Q: The target is YtxJ, a bacterial protein of the bacillithiol redox system, and the binder is a nanobody. The surface it covers centres on one edge strand of the target, flanked by a nearby loop and the chain's tail end. Both chains are numbered sequentially from their first residue.
Target sequence: MNPIDLTERNLPENCYLFKHSTACPVSHGAAEEVKKGSFNLPLYWVNVIQQRDLSNWVAEKYQVKHESPQLILIKENKPVQVWNHREIYLENFTV
Starting nanobody: DVQLVESGGGLVQPGGSLRLSCAASESDFSDNSMAWYRQGPGEQRELVAVIYKDDDEYYADSVKGRFTISRDNAKNMVYLLMSNLRPEDTAVYYCNYIMARPWGQGTQVTVSS

The two are predicted to dock like this:
Amino acid sequence: MNPIDLTERNLPENCYLFKHSTACPVSHGAAEEVKKGSFNLPLYWVNVIQQRDLSNWVAEKYQVKHESPQLILIKENKPVQVWNHREIYLENFTV
Amino acid sequence: DVQLVESGGGLVQPGGSLRLSCAASESDFSDNSMAWYRQGPGEQRELVAVIYKDDDEYYADSVKGRFTISRDNAKNMVYLLMSNLRPEDTAVYYCNYIMARPWGQGTQVTVSS
């Protein structure tokens, strides 16, 4: 799965959004799990340190408490599942 | 640990109805959005329906018009009323918070003639 870097305050109605940082081993482990996923929707990627404004926008738009690492499944512009930290592993994902 | 206990599954004929129940043990249940998911044999777990903390609802296209999600915050319960069941609804059904917790055992729903 080829992640798409989030560069604007704009996401499709149906997508996954992954929040990560380069400074944390838990975030690296979560990133490895996300890359293994077979997602049938676009996967967007935001760095919570380097792109803090976009990361904060995601939390405000979807009303999801910010965490890092965090994976959000969005359908019809609403969050339908959120995985934080160690919940981000292959067998735990939904479609 | 949060515990989620699903019940109400069973064997039913096509066109039948079932009501699933989910008991949640967290004290902050009413502050959280809840959902039902399902997993068929050899398949990934998929979203079925969400009930948000403001009581707004979301349904997967495959179940719209047939399933109804509801909650009882006083009892920490979430329900899924399933009507006009089809063989493709056969799955183990799980509830969870949309802020994922460890999964429960689920409840088996089998739709077969």
What holds the two together at the start?

A: Everything here, structures and outcomes alike, comes from computer prediction; no binding has been measured. In the model, the binder's CDR3 backbone pairs with V82 of the target strand, through I98 and A100. I98 also packs on the target's P79 and V80. From CDR2, Y52 and D56 reach K78, while Y58 covers K75, E76 and V80. Framework residues Y37, Q44, R45, L47 and W103 hold the tail around T94 and V95, and Y37 and W103 also touch Q81.

Q: Round one is A100E, in CDR3. Is it expected to keep, gain or lose binding?

A: Likely to lose binding, by a large margin. A100 packs on the target's W83 and shares a backbone hydrogen bond with V82. E100 keeps that bond and adds hydrogen bonds to Q81 and W83, but it sits near E87, another acid. Y37, R45 and W103 each lose a contact nearby. Repulsion between like charges may be the cost.

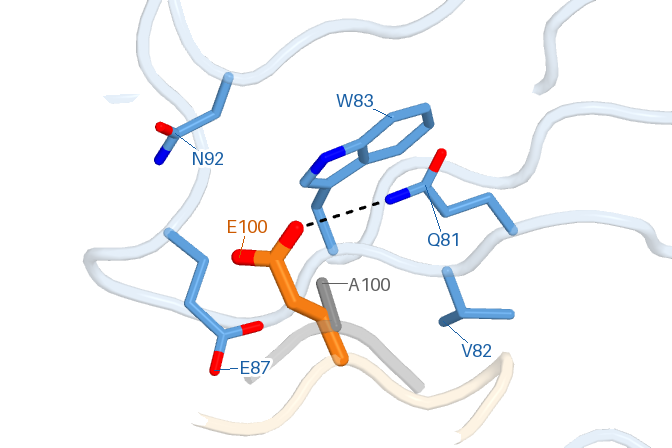
A100E in close-up, with the old side chain gray, the new one orange, and target residues Q81, V82, W83, E87 and N92 blue. The close-ups each come from a single predicted structure, whose polar contacts are dashed; the description keeps to bonds found in a majority of the models.

Q: The next round pairs D56S in CDR2 with I98L in CDR3. Can the double variant out-bind the incumbent, still the starting design?

A: No, it is predicted to fall far short. D56 forms a salt bridge with the target's K78, which the uncharged S56 hardly reaches. L98 keeps I98's contacts and adds Q81, yet Y37 and R45 lose their packing on T94. The lost charge pairing may contribute, but the two replacements can't be separated.

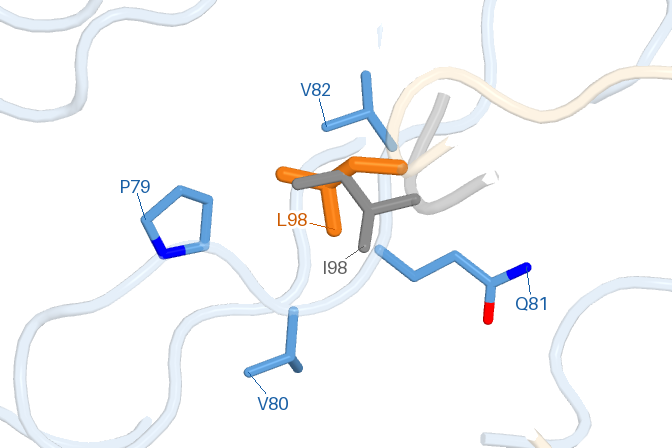
I98L beside target residues P79, V80, Q81 and V82.

Q: Now Y52N, in CDR2. If it were built, would it beat the incumbent?

A: Probably not; the prediction puts it far behind. Y52 packs on the target's K78 and hydrogen-bonds to the backbone of P79. For N52 the model settles on no reliable placement, so no new contacts can be read. Asparagine is smaller and has no ring, which may leave K78 poorly covered.

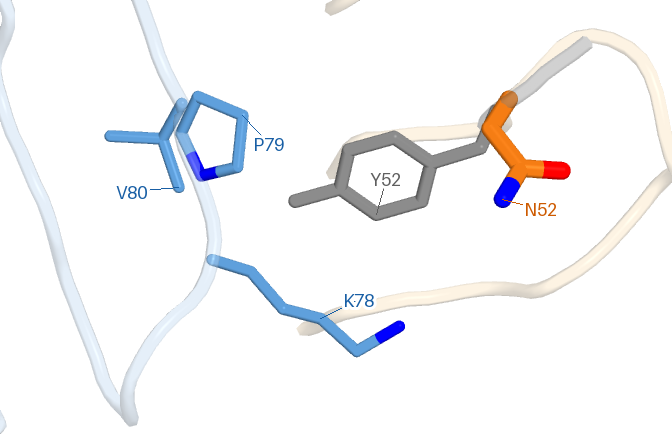
Y52N, laid onto the earlier design's pose, near target residues K78, P79 and V80.

Q: How does Y52R stack up against the incumbent at the same position?

A: Far behind it, by prediction. The tyrosine's contacts with K78 and P79 are again the ones at stake, and the model gives R52 no trustworthy position. Arginine brings a positive charge towards the target's K78, also positive, so repulsion is a plausible reason.

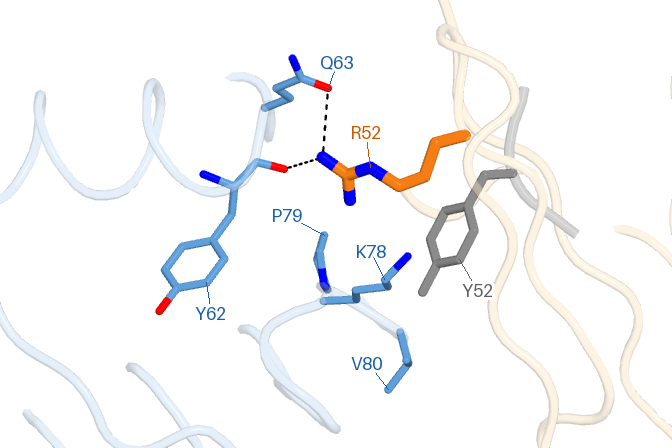
Y52R near target residues Y62, Q63, K78, P79 and V80.

Q: Next come Y52V and M99I together, the second in CDR3. Should binding be kept, gained or lost?

A: Likely lost, and heavily. Y52 covers K78 and bonds to P79's backbone; M99 packs on the target's V82. Neither V52 nor I99 is placed with confidence. Valine can't make a side-chain hydrogen bond, which may matter at 52, but this pair doesn't show how much I99 contributes.

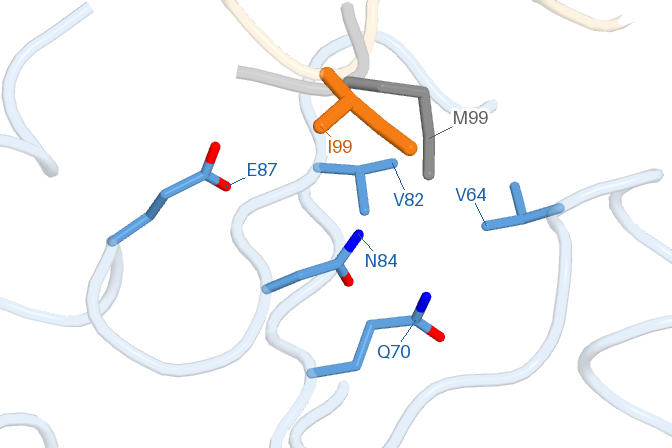
M99I near target residues V64, Q70, V82, N84 and E87.

Q: Y58F in CDR2 and A100V in CDR3 form the following round. Can this pair out-bind the incumbent?

A: Yes, it is predicted to, and both replacements are carried forward. F58 packs on the target's K75, E76 and V80 just as Y58 does. V100 keeps the backbone bond to V82 and the packing on W83, and now also packs on Q81 and E87. The larger nonpolar side chain at 100 probably helps, though the round doesn't isolate it from F58.

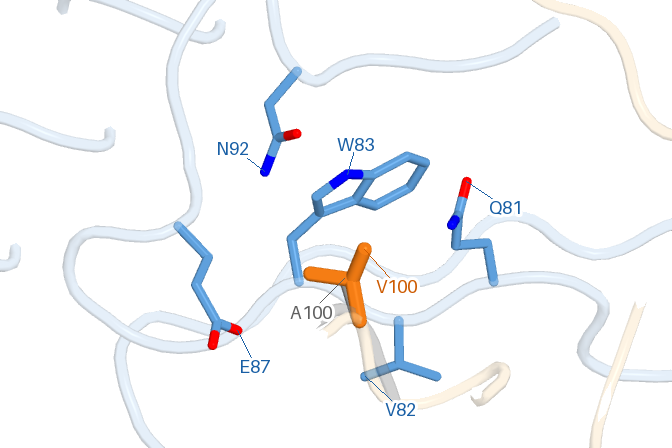
A100V near target residues Q81, V82, W83, E87 and N92.

Q: On that new incumbent, suppose D56N and Y97F were built together. Would they beat it?

A: Probably not; they'd be about even in the prediction. D56 gives up its salt bridge with the target's K78, and N56 holds no steady contact. At 97, in CDR3, tyrosine and phenylalanine alike only graze Q81. The salt bridge may therefore be worth little, unless F97 hides its loss. The incumbent stays.

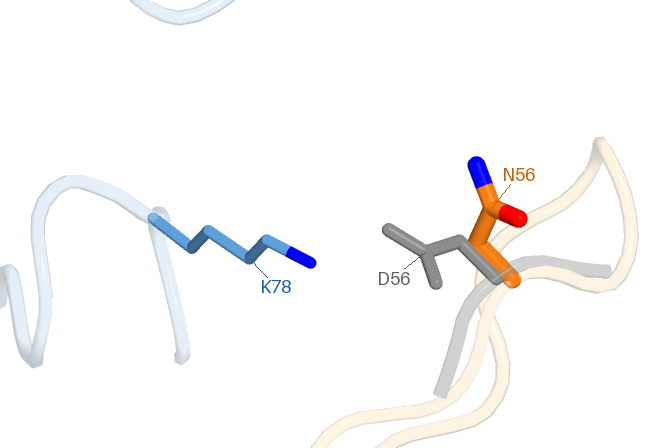
D56N near target residue K78.

Q: How does Y52Q compare with the incumbent?

A: Far behind it, by prediction, although Q52 still packs on the target's K78 and bonds to P79's backbone. Elsewhere K53 gains packing on Q63 and D56 on K78, while Y37 loses its bond to V80's backbone and its packing on T94, and Q44 loses V95. The missing aromatic ring may matter, but the direct contacts alone don't explain so large a drop.

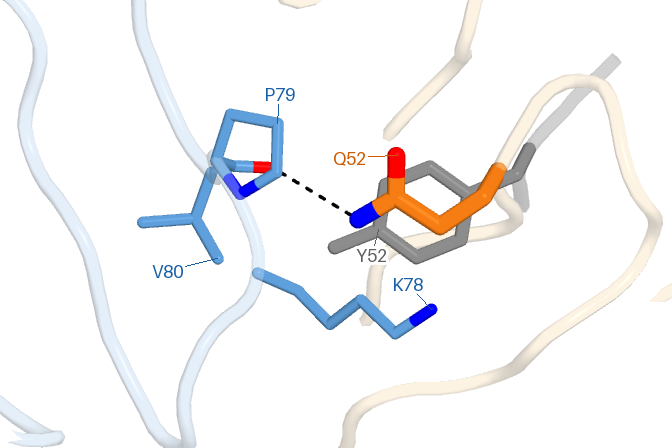
Y52Q near target residues K78, P79 and V80.

Q: Y52D and D56Y, both in CDR2, come next, moving the acid from one position to the other. Is binding kept, gained or lost?

A: Likely lost, by a wide margin. The incumbent has Y52 packed on the target's K78 and bonded to P79's backbone, with D56 in a salt bridge to K78. In the variant neither residue has a dependable pose. An acid at 52 could in principle attract K78, but it offers no ring to cover it.

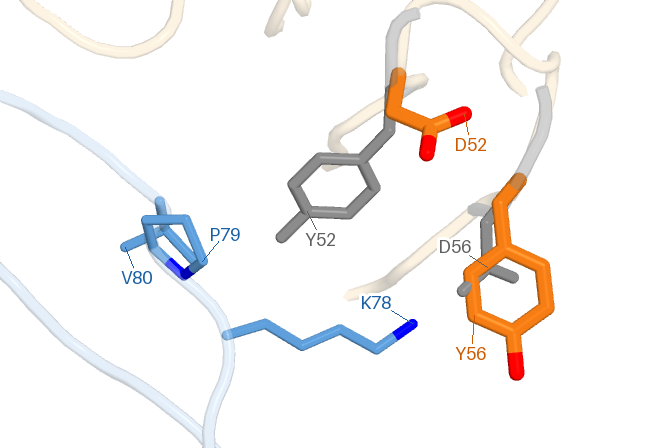
Y52D and D56Y, laid onto the earlier design's pose, near target residues K78, P79 and V80.

Q: Can D56W with I98V out-bind the incumbent?

A: No, it is predicted to fall far short. D56 pairs with K78; I98 packs on the target's P79 and V80 and shares a backbone bond with V82. The model is unsure where both W56 and V98 go. Valine is smaller than isoleucine and may fill less of the space there, but the tryptophan could equally be to blame.

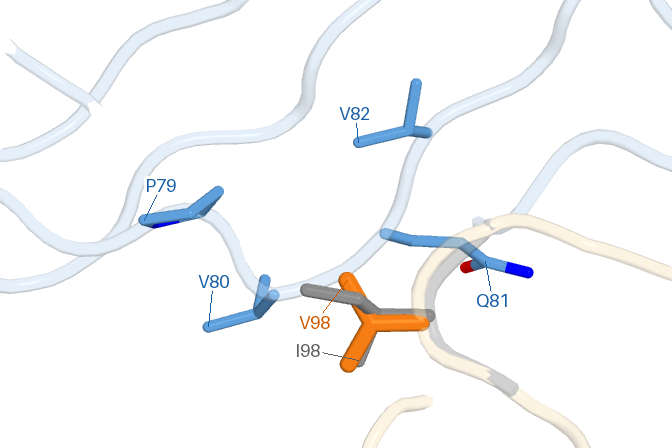
I98V near target residues P79, V80, Q81 and V82.

Q: Assume Y97S, in CDR3, were built alone. Does it beat the incumbent?

A: Probably not; it is predicted to be worse, though not drastically. Y97 makes only marginal contact with the target's Q81, and S97 makes no steady contact at all. So little is touched directly that the contacts don't really explain the loss. Losing a large aromatic side chain may disturb the loop itself.

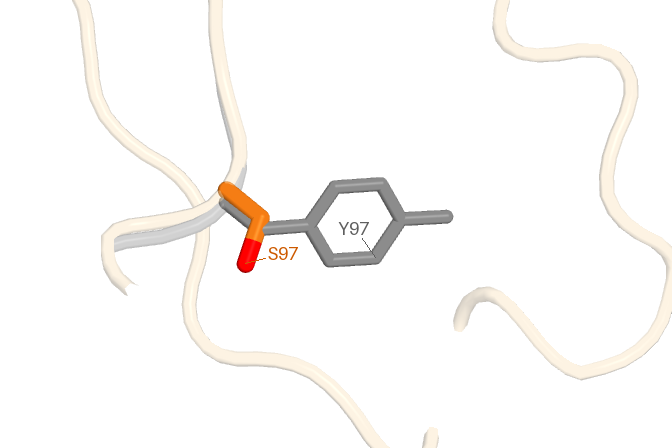
Y97S, where no target residue is close enough to be drawn.

Q: How do I98Y and M99V, neighbours in CDR3, stack up together?

A: Far behind the incumbent, by prediction. I98 packs on the target's P79 and V80 and pairs with V82 through its backbone; M99 also packs on V82. Neither new residue gets a confident position. Tyrosine may be too bulky for the place isoleucine fills, but V99 changes at the same time.

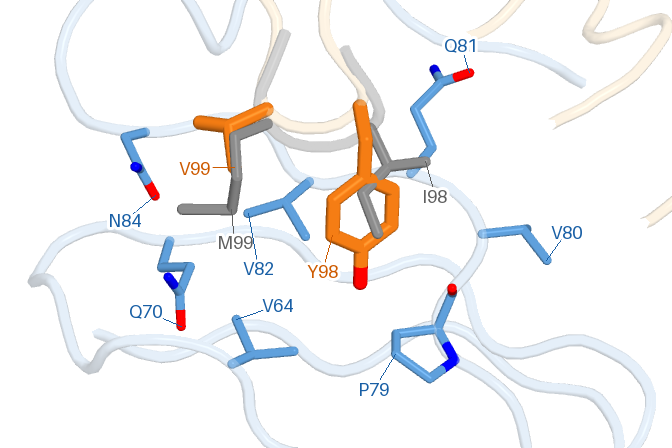
I98Y and M99V near target residues V64, Q70, P79, V80, Q81, V82 and N84.

Q: Position 100 is valine in the incumbent. Is V100G expected to keep, gain or lose binding?

A: Likely to lose it, by a clear but not extreme amount. V100 packs on the target's Q81, W83 and E87 and shares a backbone bond with V82. G100 loses that bond and only brushes V82 and E87. M99 picks up V64, while Y37 and W103 each lose a contact with Q81. Glycine has no side chain to pack, the likeliest reason.

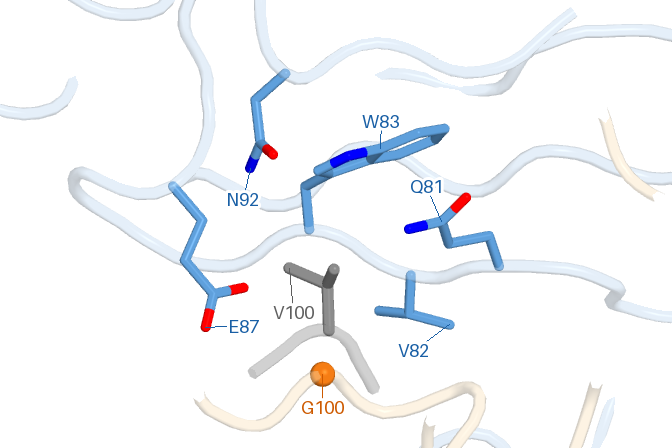
V100G near target residues Q81, V82, W83, E87 and N92.

Q: Can I98M, on its own, out-bind the incumbent?

A: No, the prediction has it far short. M98 keeps I98's packing on the target's P79 and V80 and its backbone bond to V82, and adds packing on Q81 and V82. Yet Y37 loses its bond to V80's backbone and its packing on T94, and Q44 trades V95 for T94. Methionine's longer, more flexible side chain may suit the spot less well, despite the extra contacts.

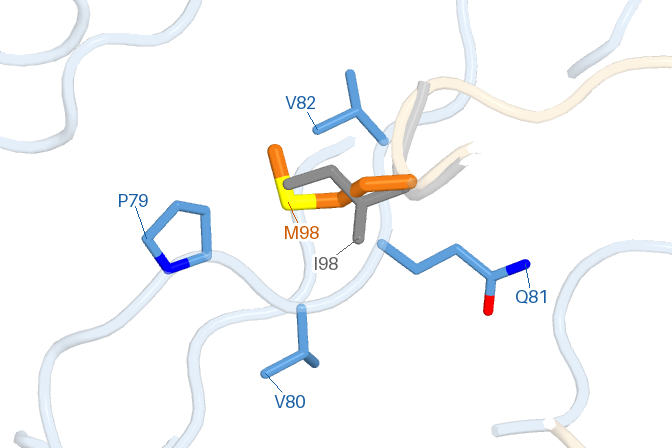
I98M near target residues P79, V80, Q81 and V82.

Q: Suppose Y52M and D56G were built together. Would they beat the incumbent?

A: Probably not; they are predicted to fall far behind. M52 packs on the target's K78 and P79 but loses the hydrogen bond to P79's backbone, and G56 scarcely meets K78. K53 gains Q63 and I98 gains a backbone bond to Q81, while Y37 and R45 lose contacts with V80, T94 and V95. Methionine's inability to replace tyrosine's hydrogen bond may count, but G56 clouds the reading.

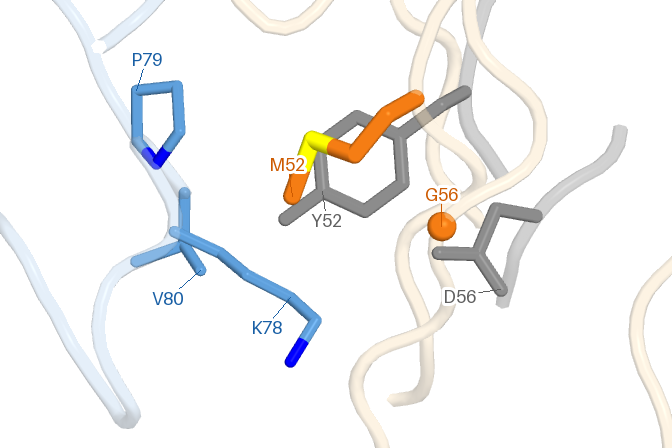
Y52M and D56G near target residues K78, P79 and V80.

Q: How does M99Y, alone, compare with the incumbent?

A: Ahead of it, by prediction, so Y99 is carried forward. M99 packs only on the target's V82. Y99 keeps that contact, adds packing on V64 and hydrogen-bonds to the backbone of K65. A larger aromatic side chain that can also hydrogen-bond probably makes better use of this surface.

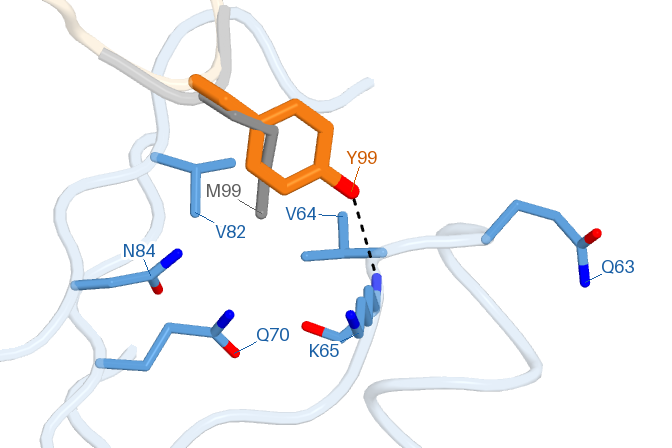
M99Y near target residues Q63, V64, K65, Q70, V82 and N84.

Q: The last round is I98Y, now alone and beside Y99. Is binding kept, gained or lost?

A: Likely lost, and by a lot. In this incumbent I98 packs on the target's V80 and keeps its backbone bond to V82. Y98 has no pose the model trusts. Tyrosine is bulkier and more polar than isoleucine, which may be why it fits poorly here.

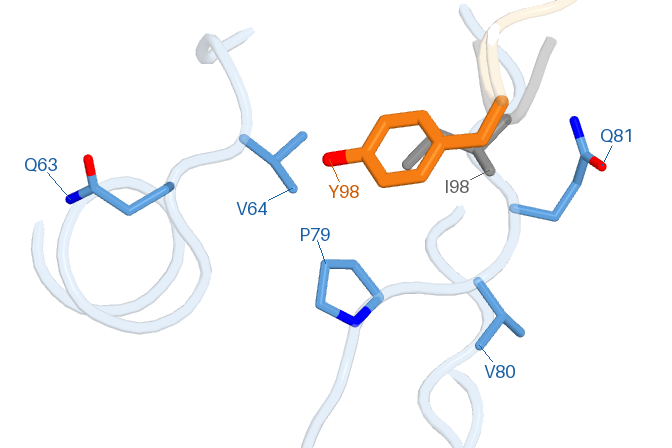
I98Y near target residues Q63, V64, P79, V80 and Q81.

Q: Which design is the overall best, then?

A: The one carrying Y58F, A100V and M99Y, predicted to bind far better than the start.
Final nanobody: DVQLVESGGGLVQPGGSLRLSCAASESDFSDNSMAWYRQGPGEQRELVAVIYKDDDEFYADSVKGRFTISRDNAKNMVYLLMSNLRPEDTAVYYCNYIYVRPWGQGTQVTVSS

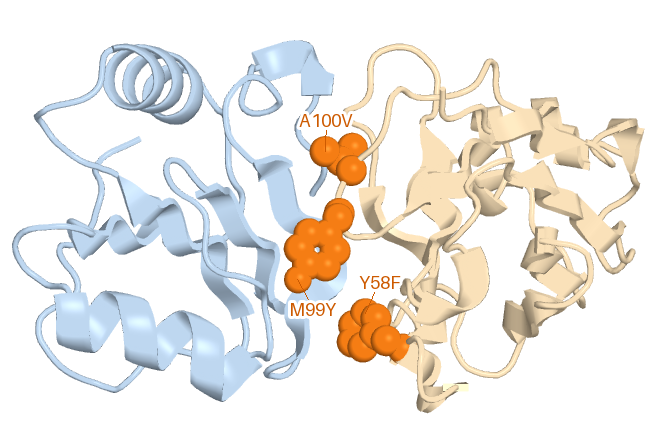
The whole final complex, with the target pale blue, the binder pale orange, and side chains that differ from the start as orange spheres.

Q: What does this target want from a binder?

A: The predictions favor a CDR3 that pairs with the target strand at V82 and fills the space beside it. Position 98 wants isoleucine: methionine and tyrosine each fail alone, and leucine and valine fail in pairs. Position 99 favors tyrosine, reaching V64 and K65. Position 100 favors a compact nonpolar side chain such as valine; glycine gives too little, and glutamate puts an acid near E87. In CDR2, tyrosine at 52 should stay, since all six substitutes rank far lower, three of them tested alone. Phenylalanine at 58 is compatible with the best design, but its own effect is untested. The D56 salt bridge to K78 looks dispensable at most tentatively, because its loss came out level only alongside Y97F. At 97, serine is best avoided. Keeping contacts is no guarantee either: Y52Q and I98M keep theirs and still rank far lower.